Sequence edits to a minibinder against an Arachis retrotransposon gag domain-containing protein

The target was a retrotransposon gag domain-containing protein from Arachis.

Target sequence: MAEVPRGVKNSKIVTKFVGEVGESTTEHVARYLVKIGNLANEENLKMKFFPSSLTKNAFTWFSNIRPNSITTWAQLENAFHAQFYRGELNVVVTDLVALKREDGETINDFMIRFKNARSQCYVSLPESEVVKIAIMGLEFYMRQKWLNVHIPDLAHLAERVRQVEILKK

Starting binder sequence: SKLLELLEDFFSEILDSGDTDEEIAKRYARVYLKYLRENPGASEKDKENASNIAMNFLGISDEELERIMKEVQ

Predicted structure:
Amino acid sequence: MAEVPRGVKNSKIVTKFVGEVGESTTEHVARYLVKIGNLANEENLKMKFFPSSLTKNAFTWFSNIRPNSITTWAQLENAFHAQFYRGELNVVVTDLVALKREDGETINDFMIRFKNARSQCYVSLPESEVVKIAIMGLEFYMRQKWLNVHIPDLAHLAERVRQVEILKK
Amino acid sequence: SKLLELLEDFFSEILDSGDTDEEIAKRYARVYLKYLRENPGASEKDKENASNIAMNFLGISDEELERIMKEVQ
Repeated sequence: MAEVPRGVKNSKIVTKFVGEVGESTTEHVARYLVKIGNLANEENLKMKFFPSSLTKNAFTWFSNIRPNSITTWAQLENAFHAQFYRGELNVVVTDLVALKREDGETINDFMIRFKNARSQCYVSLPESEVVKIAIMGLEFYMRQKWLNVHIPDLAHLAERVRQVEILKK
Repeated sequence: SKLLELLEDFFSEILDSGDTDEEIAKRYARVYLKYLRENPGASEKDKENASNIAMNFLGISDEELERIMKEVQ
């Protein structure tokens, strides 16, 4: 009995982009360009047919693009990535907890490094808890000084750090 | 909205159609006319969305769309 041949392809349907978490904008653009084939050689045609690849929230976004605000494929692609790209935030809470002041680094320089990492962390924490995490990255004498003091946000901690560094001169 | 659903279908259809720009413009006008006839209470937001799509992606001004709509009636 002969087996049914594998390789029957019924995947001409292009999966439309919804705009939900977990969808890769980069992969979507690549699949779109493959689908349109030779039409991708012309910038205006890439723009004209791009909405055919969108549904739901992504189509609604497309429908609200202001008149004449996007005139090239590069602009459209950049706007699409800016709206739906989810891959640029890669700092998690455990990364913040792992930050420690290094030998030779001033406390102020540590605060700068910590604030930068915090800005890349898309986790909803009370700001007073973020402050406690930052203090835990300091040496023991600094932790004793501030860990039990209520400090409402990183701006207040940074001011206390600035004052300490002035006095150490 | 109902208009945005019809326009999603429209864009899916034109990708494989081989239509010229003129044929695409007429097809768009027919879809929009049908929507307006079937939805006489169409919101200003829906009309604005239709105008934005025509301008940004089909190269059709409001004046051109109105002219084409009259031609295809």

All structures and all effects of edits on binding were computed by prediction, and none was measured.

The first candidate, carrying E8L and D16L, was predicted to bind far less avidly than the starting design. Binder E8, in the first helix, had hydrogen-bonded to target T55 and lain against F59, whereas loop residue D16 only grazed target K35. Leucine cannot form that side-chain hydrogen bond, a possible cause, but no reliable complex emerged to show it. The starting sequence remained the working design.

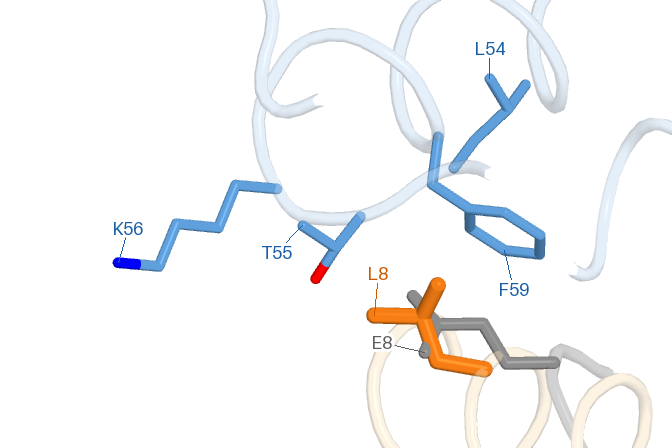
E8L near target T55 and F59, with the old side chain in gray, the new one in orange and target residues in blue. The close-ups each come from a single predicted structure, whose polar contacts are dashed; the discussion ignores those that don't recur across predictions.

D21Q with I53E probably lowered predicted affinity sharply and was discarded. Binder D21, in the second helix, had formed a salt bridge with target K48, and I53, in the third, had rested on target F62 and S63. The edits removed a paired charge and put a new one beside an aromatic ring. Either could have been costly, and the candidate could not be placed with confidence.

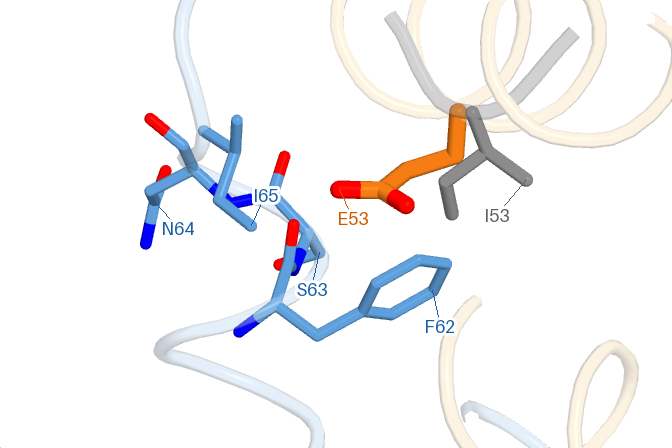
I53E laid onto the earlier design's pose, near target F62, S63, N64 and I65.

The predicted effect of E8D and L58E on target engagement was a large reduction, again without a dependable binding mode. Aspartate retains the charge of binder E8 but may be too short to reach target T55. Binder L58 had only brushed target K48, and the prospect of a salt bridge there did not rescue the pair. Neither edit was kept.

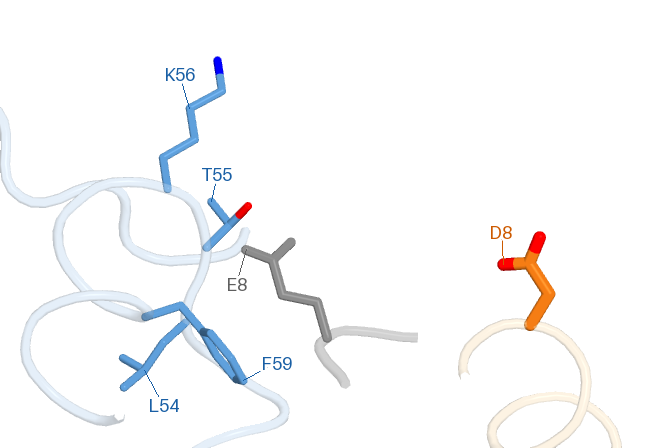
E8D laid onto the earlier design's pose, near target L54, T55, K56 and F59.

Modelled binding deteriorated after L4F and L15Y, and both were dropped. Binder F4 extended the contact with target F59 to T60 and S63. At the other end of the first helix, L15 had touched target K35, F49 and S52; Y15 instead met I36 and F49 and hydrogen-bonded to the K35 backbone. Binder K45 lost its hydrogen bond to target N64. With gains alongside losses, the contacts did not clearly explain the decline.

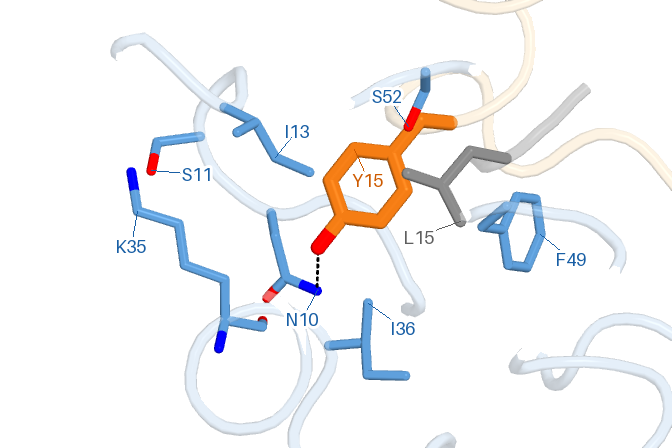
L15Y among target residues including K35, I36, F49 and S52.

A binder with N52D and F57M was expected to bind much less avidly than the working design, and yielded no trustworthy complex. Binder N52 had lain against target P67, while F57 filled a hydrophobic patch formed by target M47, P51, F62, I65 and L76. A flexible methionine may fill this patch less well than a ring, although the new charge beside P67 could also have mattered. The pair was set aside.

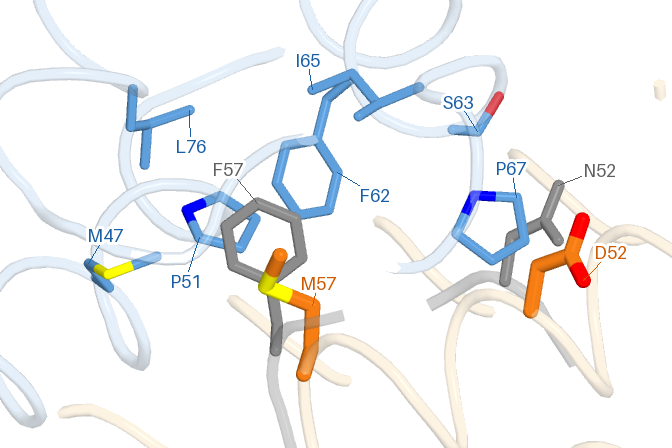
F57M and N52D near target M47, P51, F62, I65, P67 and L76.

In the model, L15I with F57K probably caused a steep drop in affinity, so the working design stood. Isoleucine changed the shape of the binder side chain facing target F49 and S52, and lysine introduced a charge at the patch around target F62. Burying that charge seemed the likelier problem, but the uncertain placement left this an inference.

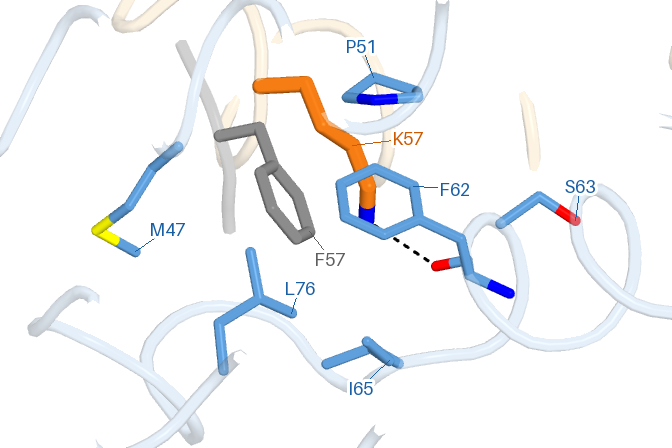
F57K near target M47, P51, F62, I65 and L76.

With Y32L and N49R, predicted target engagement improved, and this candidate became the working design. Binder position 32 had no steady target contact before or after. In the third helix, N49 had scarcely reached target S63 and N64, whereas the longer R49 lay along S63 and hydrogen-bonded to N64. That reach may have offset the lost hydrogen bonds from binder K45 to target N64 and from binder N56 to the target I65 and R66 backbone, though Y32L could have helped indirectly.

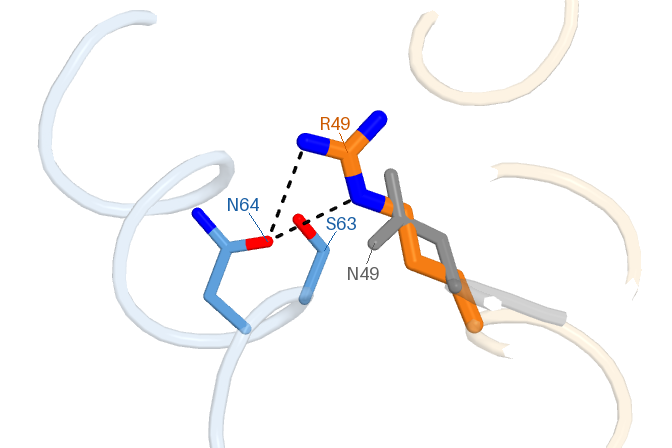
N49R beside target S63 and N64.

Computed binding improved after K47M and N56T, and both were carried forward. Binder position 47 made no steady contact in either form. Binder N56 by now only skimmed target M47 and the I65 to N68 stretch, and T56 lightly touched M47 and I70. The gains lay nearby, where binder R49 and N52 hydrogen-bonded to the backbone of target S63 and I65, respectively, and F57 gained contact with P51. The third helix may therefore have seated better.

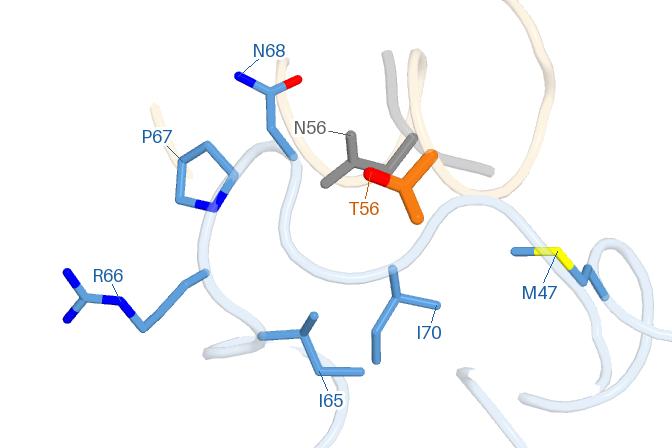
N56T near target M47, I65, R66, P67, N68 and I70.

The candidate with L15F and N52F was predicted to bind more avidly than the working design and replaced it. Binder F15 kept the leucine's contacts with target F49 and S52, added N10, S11, I13 and I36, and hydrogen-bonded to N10 through its backbone. Binder F52 gave up the asparagine's hydrogen bond but spread across target I65, P67 and N68. Binder F11 also gained a backbone hydrogen bond to target S52. The broader coverage by two rings apparently outweighed small losses at target T55 and S63 and the approach of binder D21 to the like-charged target E3.

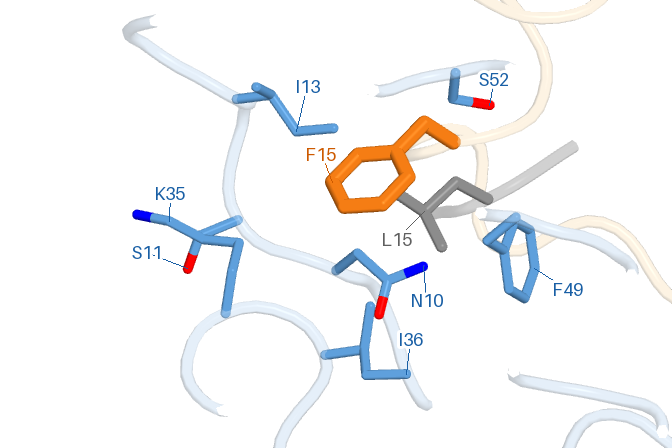
L15F among target N10, S11, I13, I36, F49 and S52.

According to the model, E8R with F52V probably weakened affinity greatly, and the pair was rejected. Binder R8 still touched target F59 but lacked the hydrogen bond to T55. Binder V52 retained only target P67 of the ring's three partners. Binder F11 and F15 also lost their backbone hydrogen bonds, suggesting a disturbance beyond the edited sites.

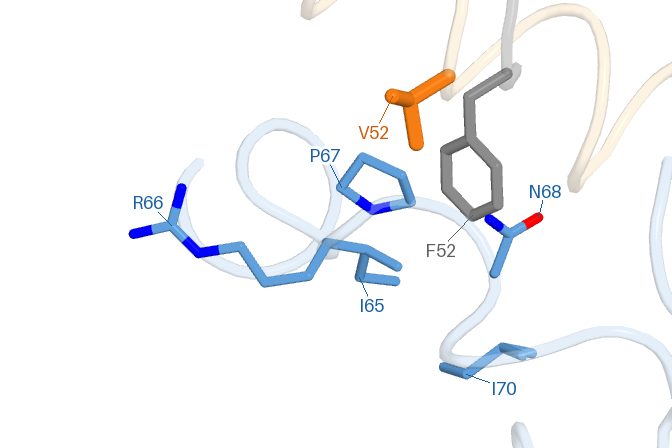
F52V beside the target loop from I65 to I70.

For D19A and F52I, computed engagement was greatly reduced, and neither was retained. Binder loop residue D19 had only grazed target V4, and alanine made no steady contact. Binder I52, like valine, reached target P67 but not I65 or N68, and the hydrogen bond from binder F11 to target S52 disappeared. Because D19 contributed little directly, removal of the ring was the more plausible cause.

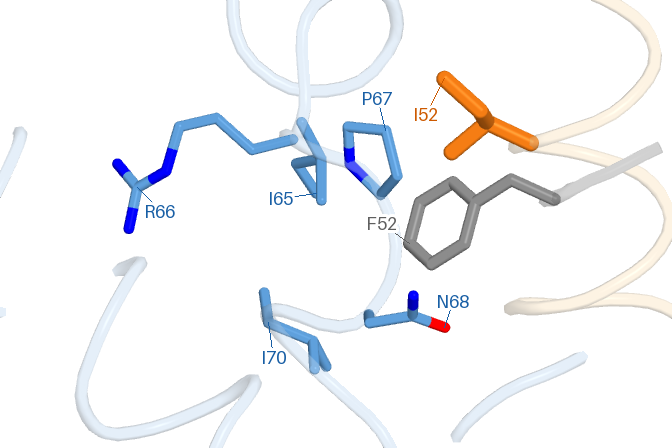
F52I near target I65, R66, P67, N68 and I70.

Predicted binding deteriorated severely after F15L and L58F, leaving the working design unchanged. Binder L15 touched target K35, I36 and F49 but no longer N10, S11, I13 or S52, and binder F11 lost its hydrogen bond. Binder F58 made fuller contact with target K48 than leucine had, and binder D16 gained a salt bridge to target K35. These additions evidently did not compensate, although F58 may itself have fitted poorly.

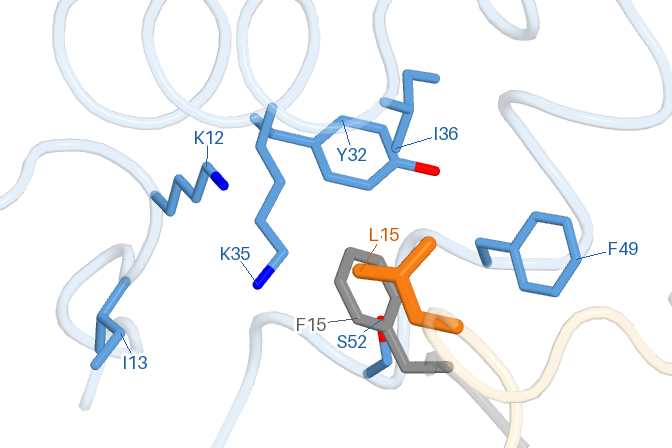
F15L among target residues including I13, K35, I36, F49 and S52.

The binder with D16E and F52L was expected to bind far less avidly than the working design and was not adopted. Binder E16 turned a glancing contact with target K12 into a firmer one, but L52 kept only target P67. Binder F11 and F15 lost packing against target S52, and binder S12 its hydrogen bond to target K16. Leucine thus repeated the pattern of valine and isoleucine, suggesting that hydrophobicity alone was insufficient at binder position 52.

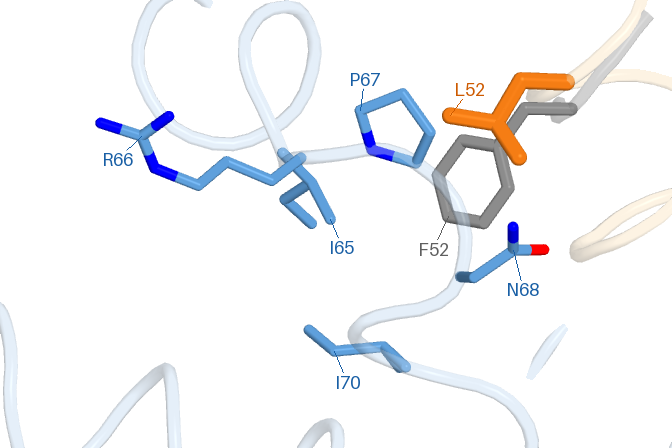
F52L beside target I65, R66, P67, N68 and I70.

F15V with I53P probably lowered modelled affinity, and both edits were discarded. The small binder V15 retained only target F49 and S52, and the F11 hydrogen bond was again lost. Binder P53 touched target S63 and I65 in addition to F62, but proline tends to distort a helix. Either the reduced coverage or helix strain could account for the result.

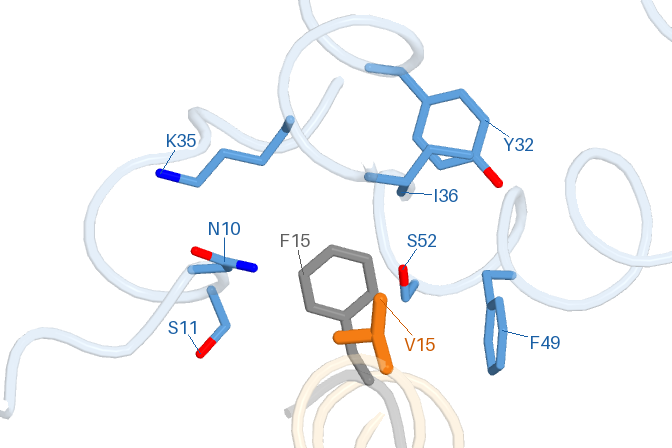
F15V among target residues including N10, S11, I36, F49 and S52.

The predicted effect of L7M and F15D was reduced engagement, so neither was kept. Binder M7 lay against target F59 as leucine had. Binder D15 formed a salt bridge with target K35 and a hydrogen bond to S52 but gave up the ring's other contacts, while binder I14 lost target F49. Polar pairing seemed an incomplete substitute for nonpolar coverage here.

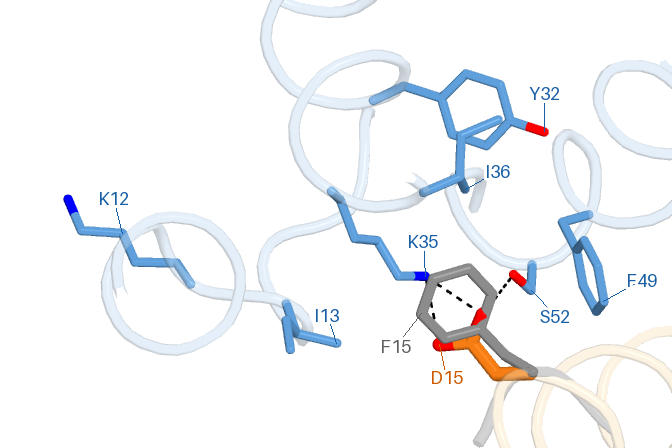
F15D among target residues including I13, K35, I36, F49 and S52.

The best design overall was the ninth candidate, which combined L15F, Y32L, K47M, N49R, N52F and N56T. It had a confidently modelled interface and was predicted to bind far better than the starting design.

Final binder sequence: SKLLELLEDFFSEIFDSGDTDEEIAKRYARVLLKYLRENPGASEKDMERASFIAMTFLGISDEELERIMKEVQ

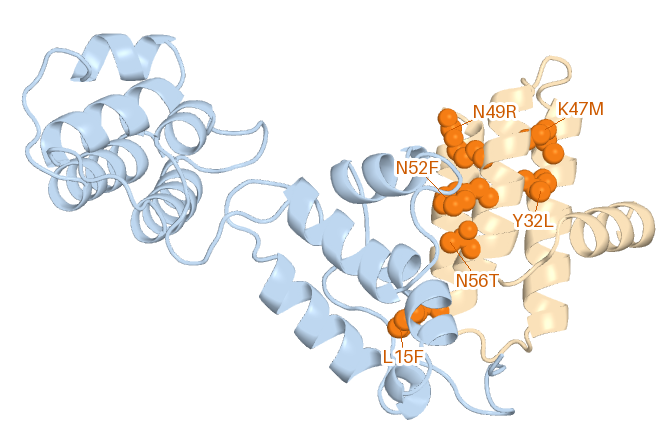
The final complex, with the target in pale blue, the binder in pale orange and side chains that differ from the start as orange spheres.

The predictions favored a binder whose first and third helices present phenylalanines to the target. F15 covered target I13, I36, F49 and the N10 region, F52 spanned target I65, P67 and N68, and F57 occupied the patch around target M47, P51, F62 and L76. Binder F11, never varied, met target P51, S52, F59 and F62, with L7, I14 and I53 supplying further nonpolar contact. Around these, the favored design kept polar side chains able to reach their partners: binder E8 to target T55, S12 to target K16, D21 to target K48 and R49 to the target S63 backbone.

The predictions disfavored candidates with aliphatic residues in place of F15 or F52, tyrosine at binder position 15, any tested replacement of E8 or F57, proline at 53, or charges at 15, 52, 53 or 57. Because every edit was tested in a pair, these preferences remained inferences, best supported where the pattern recurred, as at positions 15 and 52.